Designing a minibinder against a YodL-like protein

The target, a YodL-like protein from Eubacterium (possibly a single domain of it): MTAPMIRFIDTRYNDLFTLQDSGLITEKRLDGTTNTHQCYYLDDYHTKIGRNVFHIYEYAKRMEAIGARYFPAQPKEKDVMDYYEIYQIPDRINTDYGFCTYAEARTKISPKDYARVYMAVLAPDVDQEDLYKQHNMDDRPFGNRIHALSLGDVLVFHRGGQTRAYYVDTIGFPEVPQFLTPEKQNKKEQVR

The starting minibinder, 83 residues long: MSEEEEEEERDFLRALYSAQRALRLARLFAEGDPNDFLATFVFEAADGKRVTVQIEVDALEDGGHDFLIRAFVEGKEIPVEVQ

Structure prediction before any mutation:
Amino acid sequence: MTAPMIRFIDTRYNDLFTLQDSGLITEKRLDGTTNTHQCYYLDDYHTKIGRNVFHIYEYAKRMEAIGARYFPAQPKEKDVMDYYEIYQIPDRINTDYGFCTYAEARTKISPKDYARVYMAVLAPDVDQEDLYKQHNMDDRPFGNRIHALSLGDVLVFHRGGQTRAYYVDTIGFPEVPQFLTPEKQNKKEQVR
Amino acid sequence: MSEEEEEEERDFLRALYSAQRALRLARLFAEGDPNDFLATFVFEAADGKRVTVQIEVDALEDGGHDFLIRAFVEGKEIPVEVQ
Repeated sequence: MTAPMIRFIDTRYNDLFTLQDSGLITEKRLDGTTNTHQCYYLDDYHTKIGRNVFHIYEYAKRMEAIGARYFPAQPKEKDVMDYYEIYQIPDRINTDYGFCTYAEARTKISPKDYARVYMAVLAPDVDQEDLYKQHNMDDRPFGNRIHALSLGDVLVFHRGGQTRAYYVDTIGFPEVPQFLTPEKQNKKEQVR
Repeated sequence: MSEEEEEEERDFLRALYSAQRALRLARLFAEGDPNDFLATFVFEAADGKRVTVQIEVDALEDGGHDFLIRAFVEGKEIPVEVQ
């Protein structure tokens, strides 16, 4: 016995794709807006999409009538886009390593001491030096809300589906992979 | 409608659509984050115009977020309201 599959067709009865039960469909309207719904198998020709039950042909007709495209949900855009994040210690004066070089801070760094204060799209050829320069100019992004990119801050790069963290040092940007795996270091007192 | 008025309407639409996209992204980045943060998104409209969207995300005590959105087409701020 095969697992039940939800069929999606066009108004000419061509099969477009199938989804497993609980699968996600994305609908894209003419104005570019999208909606994503969970779909549930009911029988060979009926599915529940969001809160409504449709015959598969009825669904196709409804989408055609409003000019919407429909397709299996894509990965969330943040999971495929290149972007960076800036983490800063909210109270650097009262943090043991708030103004330390990486050598001084490397065994003390804890993600829980940091707050993500900024994120932006990461262009293909932008590196840590470029971001340091950009975030230390007089017209730096949100200069009235956050301090310049400085010693002790952490940059997190999301590029090509990979995530890497870099400590802003006095010279250079040593990688700080421990910033990205906090659960074991931050697990409280459960070993008792 | 004059050519100037048509270009203003296109700027409004460029800004509106980019702001809507930026807001969807900002909501994804805000999920589960109890902290305020700031974001800059850059998009290219269909006709090649550059649209920059700046978002201020303020975390609320109930776990929700407020979003303040500013959009710029080729560096010129275009007022938009997105919710």

The site centred on a target strand, whose Val117, Met119 and Val121 formed backbone hydrogen bonds with the binder's first strand. The binder's first helix lay against target Glu77, Lys78, Met81 and Tyr83, while its second strand met the target loop carrying Phe142 and Arg145.

All structures and binding effects described here were inferred by computation, not observed. Each trial changed the binder and was compared with the baseline, the best design up to that point.

1. Changing arginine 21 to lysine, alanine 39 to methionine, phenylalanine 41 to arginine and glutamine 54 to isoleucine made predicted binding far weaker. Binder Ala39 and Phe41 had rested on target Met119, and the variant could not be placed reliably. Added bulk and charge may have suited that nonpolar patch poorly, though no single change could be blamed.

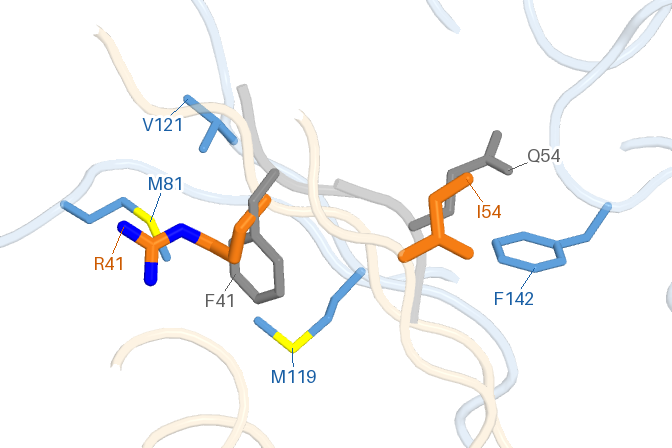
Phenylalanine 41 to arginine and glutamine 54 to isoleucine, with old side chains gray, new ones orange, and target Met81, Met119, Val121 and Phe142 blue. Here and below, any dashes link polar atoms that lie close in one sampled model; the text goes by what most predictions agree on, which may be fewer bonds.

2. With glutamate 8 to alanine and aspartate 36 to serine, the design ranked about the same, and neither change was kept. Binder position 8 had no lasting contact either way, and loop position 36 only grazed the target, which probably left little to lose.

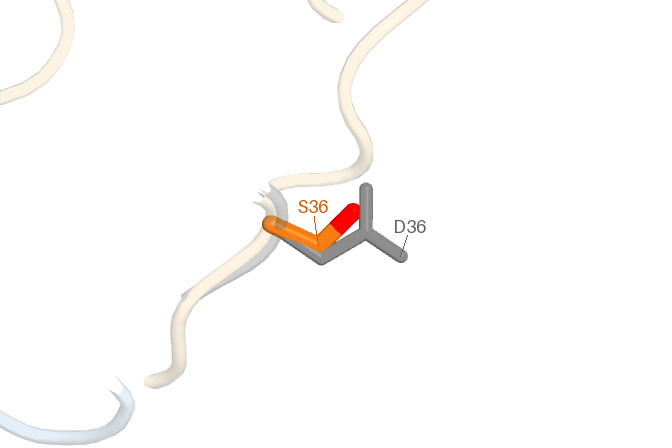
Aspartate 36 to serine, with no target residue near enough to draw.

3. Tyrosine 17 to phenylalanine, arginine 21 to glutamate, arginine 24 to valine and aspartate 58 to glutamate together ranked far lower. The binder shifted and lost its salt bridges from Arg21 to target Glu77 and from Asp58 to target Arg145. Reversing the charge at 21 plausibly replaced attraction with repulsion, while keeping the charge at 58 did not preserve that bridge.

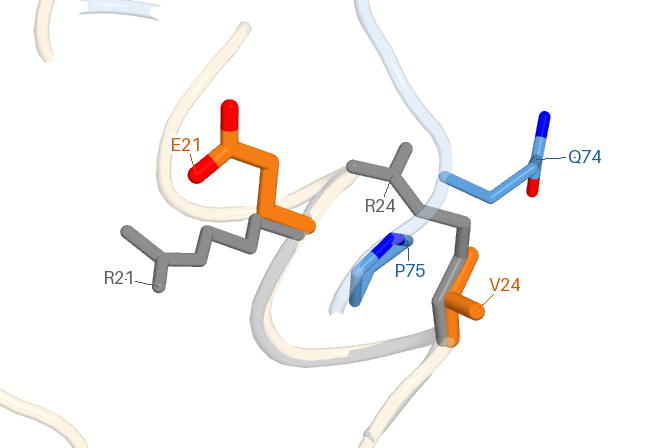
Arginine 24 to valine and arginine 21 to glutamate, with target Gln74 and Pro75.

4. Changing tyrosine 17 to arginine, leucine 38 to tyrosine, threonine 40 to leucine and glutamate 56 to glutamine left predicted binding about level, so the baseline stood. The strand pairing, which uses backbone atoms, survived a shift in pose. Binder Arg17 gained a salt bridge to target Asp21, perhaps offsetting the bridges lost from binder positions 56 and 58 to target Arg145.

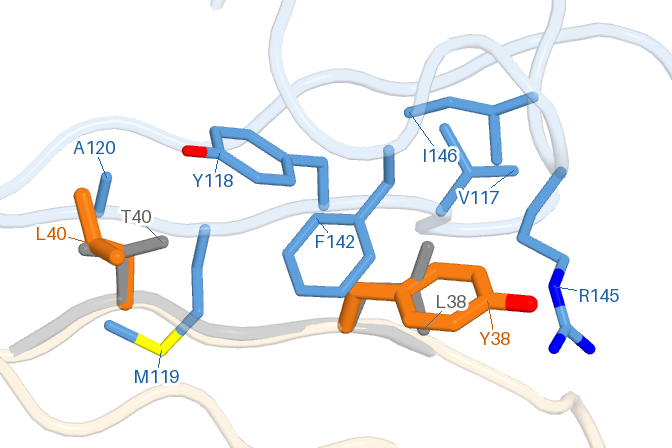
Leucine 38 to tyrosine and threonine 40 to leucine, with target Tyr118, Met119, Phe142 and Arg145.

5. A variant with leucine 25 to phenylalanine, leucine 28 to phenylalanine, aspartate 33 to leucine and phenylalanine 41 to valine was predicted to bind far more weakly. No dependable complex emerged. Binder Leu25 had touched target Met81, and binder Asp33 had paired with target Arg116. Leucine cannot form that salt bridge, and the new rings may have crowded the helix face.

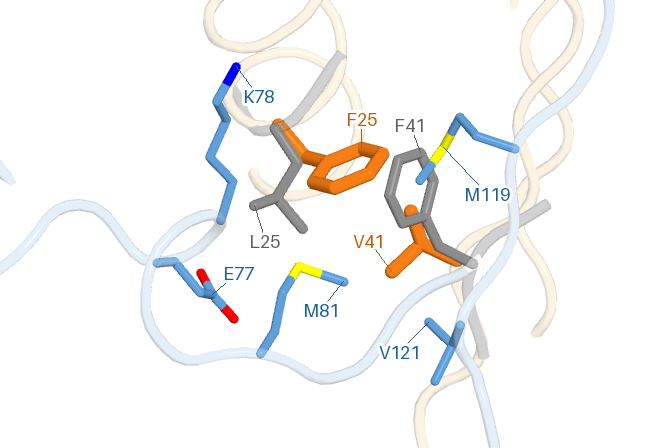
Leucine 25 to phenylalanine and phenylalanine 41 to valine, overlaid on the baseline pose beside target Met81 and Met119.

6. Tyrosine 17 to arginine, phenylalanine 29 to isoleucine, phenylalanine 37 to glutamate and glutamate 56 to methionine ranked far lower, with no clear binding mode. Binder Phe29 had nestled among target Lys78, Met81, Tyr83 and Met119, and binder Phe37 had covered target Val117 and Met119. Losing both rings probably stripped much of the hydrophobic packing.

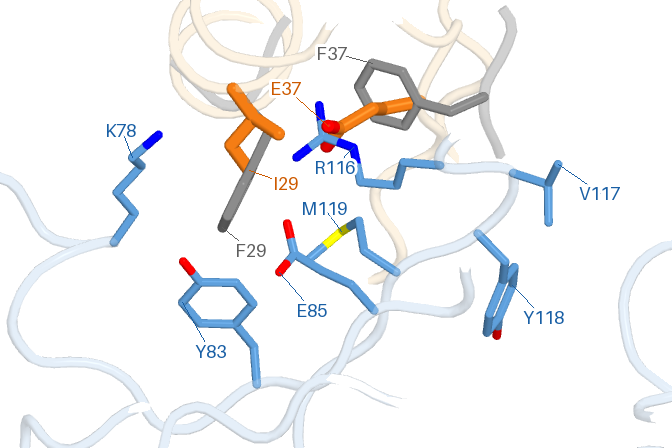
Phenylalanine 29 to isoleucine and phenylalanine 37 to glutamate, overlaid on the baseline pose beside target Tyr83, Val117 and Met119.

7. After glutamate 31 to proline and aspartate 36 to serine, predicted binding was weaker. Neither position had held the target firmly, so their contacts did not explain the result. Since the serine was tolerated in trial 2, the likelier cause was proline, which restricts the backbone and may have produced the accompanying shift in pose.

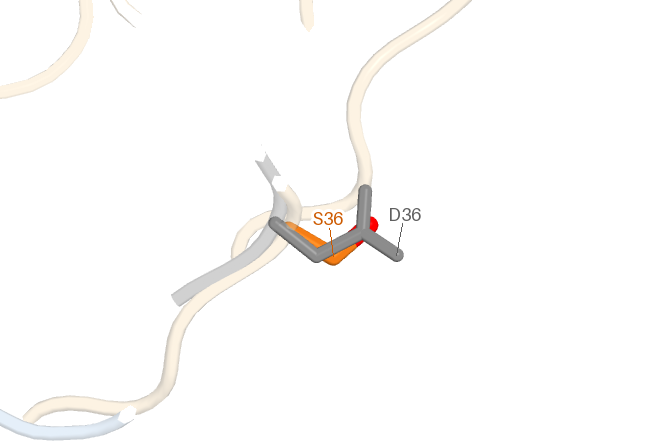
Aspartate 36 to serine, with no target residue within drawing range.

8. With glutamate 8 to alanine and leucine 38 to alanine, the design ranked far higher and became the baseline. Binder Leu38 had pressed on target Tyr118, Phe142, Arg145 and Ile146; alanine kept only the Phe142 contact and the strand pairing. Yet binder Phe37 and Val57 gained backbone hydrogen bonds to target Arg145, and binder Glu56 now lay against it too. The smaller side chain probably let that arginine settle closer. Position 8 still made no lasting contact, and its change had shown no benefit in trial 2.

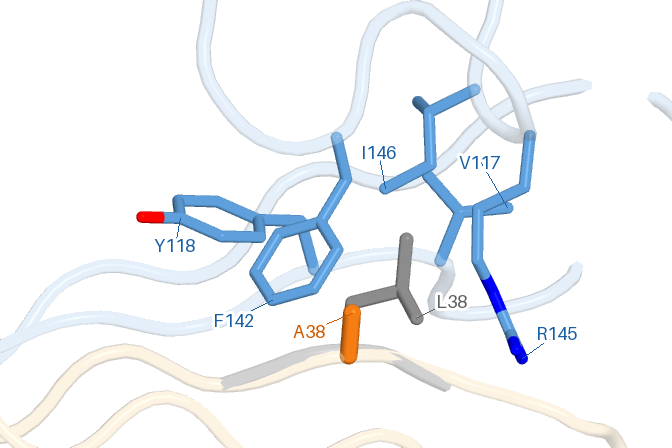
Leucine 38 to alanine, with target Tyr118, Phe142, Arg145 and Ile146.

9. Changing leucine 25 to proline, glutamate 31 to asparagine, aspartate 33 to serine and phenylalanine 37 to leucine gave far weaker predicted binding and an uncertain pose. Binder Leu25 had leaned on target Glu77 and Met81 from within a helix, which proline may have disrupted. Serine also removed the charge that had paired with target Arg116.

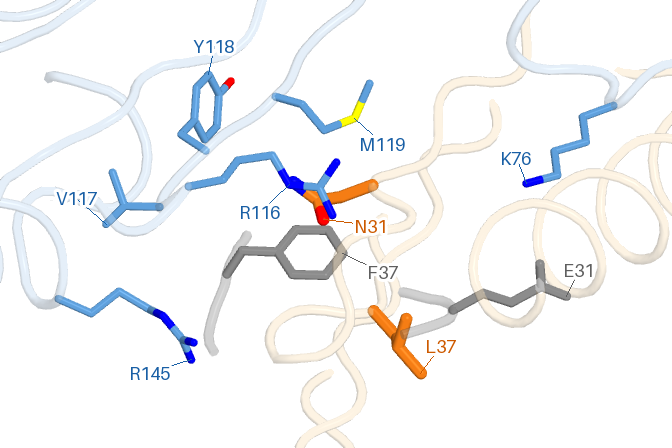
Glutamate 31 to asparagine and phenylalanine 37 to leucine, overlaid on the baseline pose beside target Lys76, Arg116 and Val117.

10. Leucine 28 to phenylalanine, phenylalanine 29 to isoleucine, alanine 30 to leucine and alanine 38 to valine ranked far lower. No trustworthy pose was found. Isoleucine may have failed to fill the ring's place by target Tyr83 and Met119, and branched valine may have crowded the space beside target Phe142.

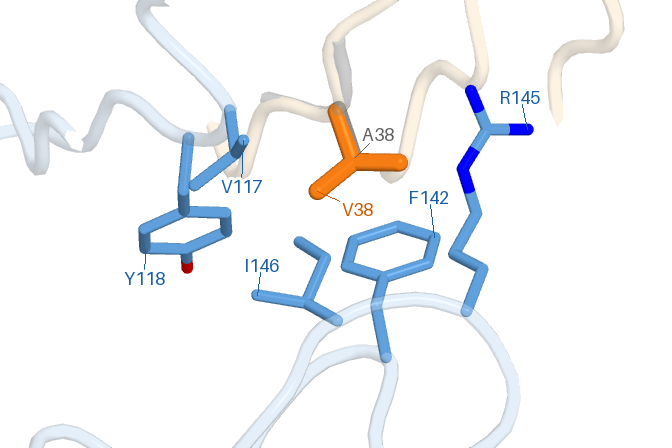
Alanine 38 to valine, overlaid on the baseline pose beside target Tyr118, Phe142 and Arg145.

11. With alanine 39 to glutamate, alanine 46 to leucine, glutamine 54 to arginine and isoleucine 55 to alanine, the binder was predicted to bind far more weakly, and its placement was unresolved. Binder Ala39 had met target Met119, an unpromising neighbour for a charge, and binder Gln54 had met target Phe142. Binder Ile55 had scarcely reached the target, so shortening it may instead have loosened the binder's fold.

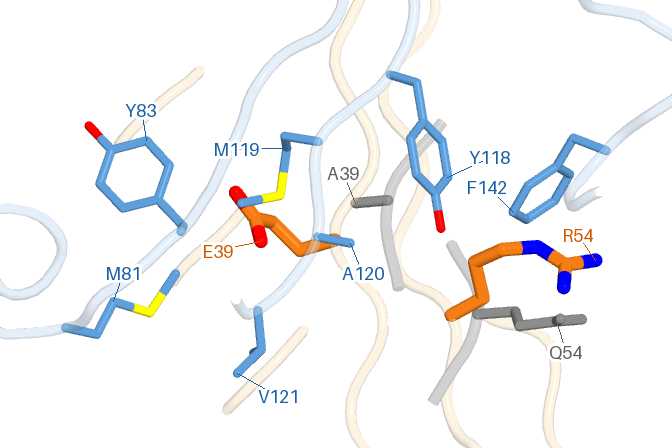
Alanine 39 to glutamate and glutamine 54 to arginine, overlaid on the baseline pose beside target Met119 and Phe142.

12. Leucine 28 to glutamate, glutamate 61 to proline, isoleucine 69 to valine and glutamate 81 to serine ranked higher, and all four entered the baseline. Binder Leu28 had only brushed target Lys78, whereas glutamate lay against target Lys76 and made a backbone hydrogen bond to Lys78. An acidic residue plausibly suited this lysine-rich edge. The other three positions had no stable target contact, although indirect contributions could not be excluded.

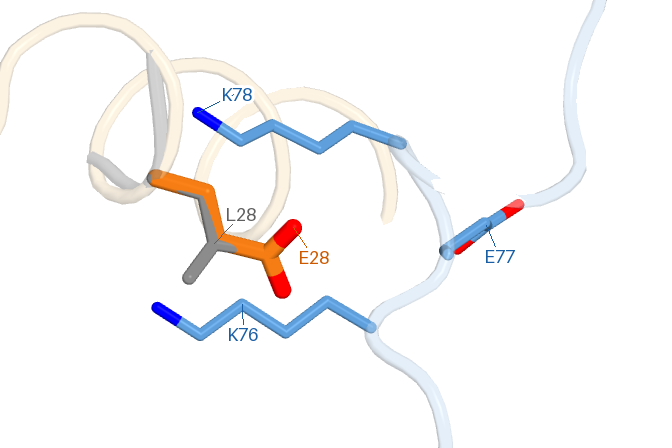
Leucine 28 to glutamate, with target Lys76, Glu77 and Lys78.

13. Changing phenylalanine 37 to glutamine and glutamate 56 to tryptophan made predicted binding weaker. The glutamine hydrogen-bonded to target Arg116, and the tryptophan spread across target Phe142, Arg145 and Ile146. However, Arg145 lost its salt bridges to binder positions 56 and 58 and its hydrogen bond to binder Val57. The new contacts apparently could not replace that polar network.

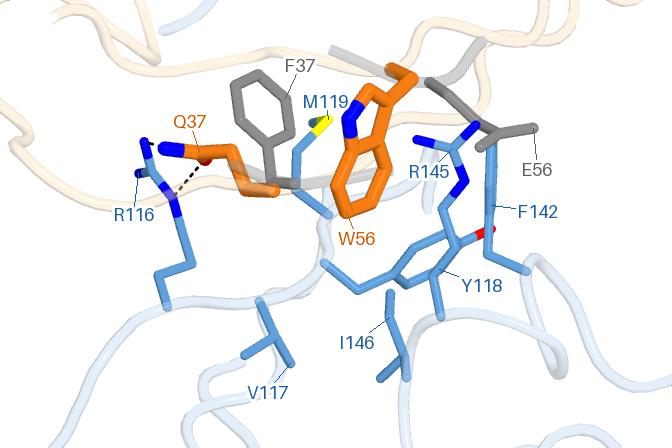
Phenylalanine 37 to glutamine and glutamate 56 to tryptophan, with target Arg116, Phe142, Arg145 and Ile146.

14. With phenylalanine 29 to serine and aspartate 36 to valine, the design ranked far lower. The serine hydrogen-bonded to target Arg116 and still touched target Met119, but gave up the ring's packing against target Lys78, Tyr83 and Arg116. Backbone hydrogen bonds to target Lys78 and Arg145 also vanished. Binder position 36 stayed peripheral, making the missing ring the likelier cause.

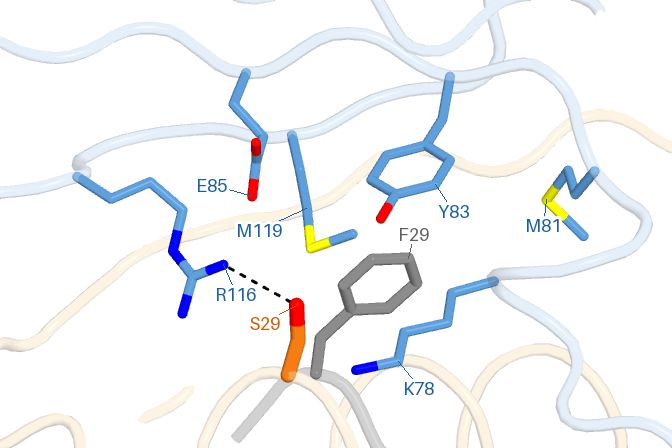
Phenylalanine 29 to serine, with target Lys78, Tyr83, Arg116 and Met119.

15. Glutamate 28 to lysine, alanine 38 to glutamate, alanine 39 to glycine and glutamate 56 to aspartate gave far weaker predicted binding, without a credible pose. In the baseline arrangement, the lysine would have faced target Lys76 and Lys78, and the shorter aspartate might have fallen short of target Arg145. Bulk at 38 and flexibility at 39 could also have disturbed the binder's pairing strand.

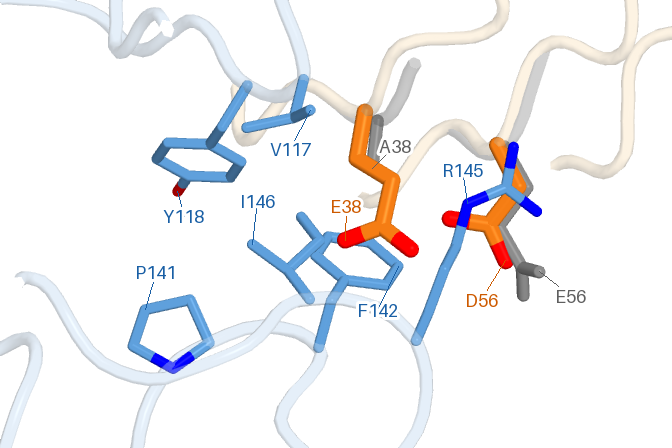
Alanine 38 to glutamate and glutamate 56 to aspartate, overlaid on the baseline pose beside target Phe142 and Arg145.

16. Phenylalanine 12 to tyrosine, aspartate 36 to serine, aspartate 66 to glutamate and glycine 75 to asparagine left the ranking essentially unchanged and were not adopted. Only binder position 36 even skimmed the target. The backbone hydrogen bonds from binder Phe37 and Val57 to target Arg145 disappeared without evident cost, a caution against crediting them alone for trial 8.

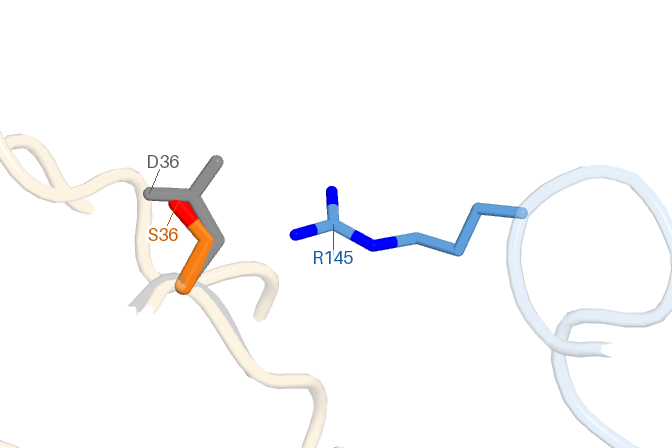
Aspartate 36 to serine, with target Arg145.

17. Changing alanine 8 to glutamate, glutamate 28 to leucine, alanine 38 to leucine and valine 69 to isoleucine made predicted binding far weaker. All four restored starting residues. Binder Leu38 again pressed on target Arg145 and Ile146, binder Leu28 lost the hold on target Lys76 and Lys78, and the salt bridge to target Glu77 broke. This supported the readings of trials 8 and 12 without separating them.

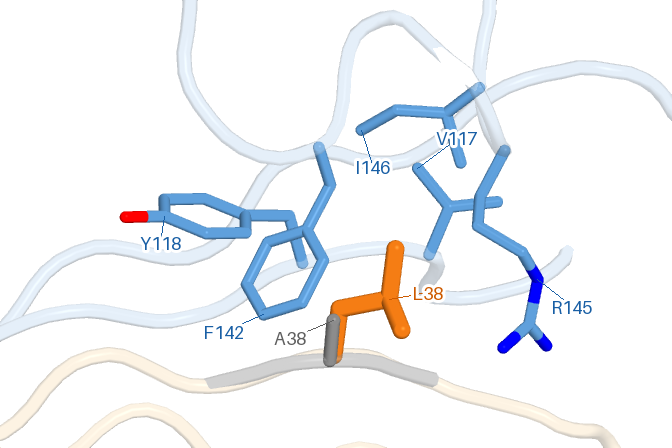
Alanine 38 to leucine, with target Phe142, Arg145 and Ile146.

18. With arginine 21 to aspartate and phenylalanine 37 to tyrosine, the design ranked lower. The tyrosine kept the old ring's contacts and added target Met119, whereas the aspartate lost the salt bridge to target Glu77. As in trial 3, the charge reversal was a likely cause, though it was never tested alone.

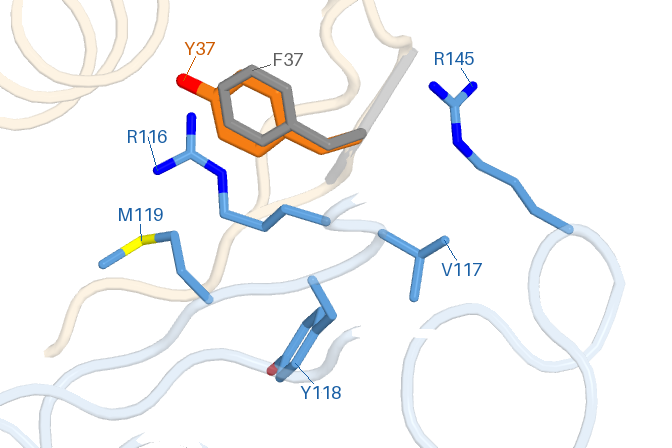
Phenylalanine 37 to tyrosine, with target Val117, Met119 and Arg145.

The best design came from trial 12 and ranked far higher than the start, with a confidently predicted interface. It carried glutamate 8 to alanine, leucine 28 to glutamate, leucine 38 to alanine, glutamate 61 to proline, isoleucine 69 to valine and glutamate 81 to serine.

Its sequence: MSEEEEEAERDFLRALYSAQRALRLAREFAEGDPNDFAATFVFEAADGKRVTVQIEVDALPDGGHDFLVRAFVEGKEIPVSVQ

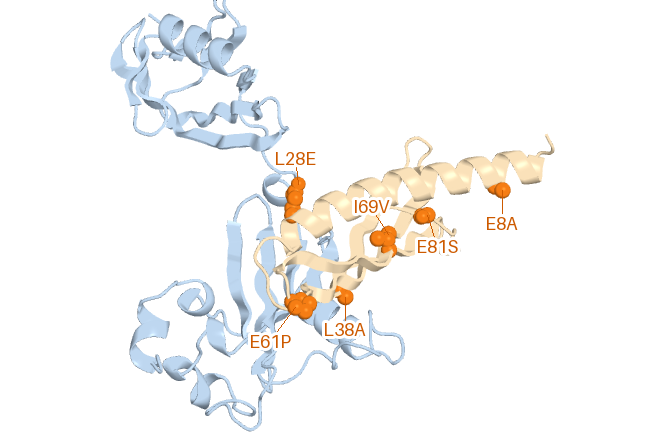
The final complex, with the target pale blue, the binder pale orange and side chains that differ from the start as orange spheres.

For this target, the predictions favored a binder strand paired through positions 38 and 40 with target Val117, Met119 and Val121, with a small alanine at 38. Around it they favored nonpolar packing on target Met81, Tyr83, Val117 and Met119, supplied by binder Leu25, Ala39 and aromatic rings at 29, 37 and 41.

At the rim they favored complementary charges: binder Arg21 for target Glu77, binder Glu28 and Glu31 near target Lys76, binder Asp33 for target Arg116, and binder Glu56 and Asp58 for target Arg145. Because changes came in groups, each preference remained an inference. On that evidence, the things to avoid in the binder were bulk at 38, an acid at 21, loss of the ring at 29, charges at 39 or 41, and proline in the contact helix or the loop just after it.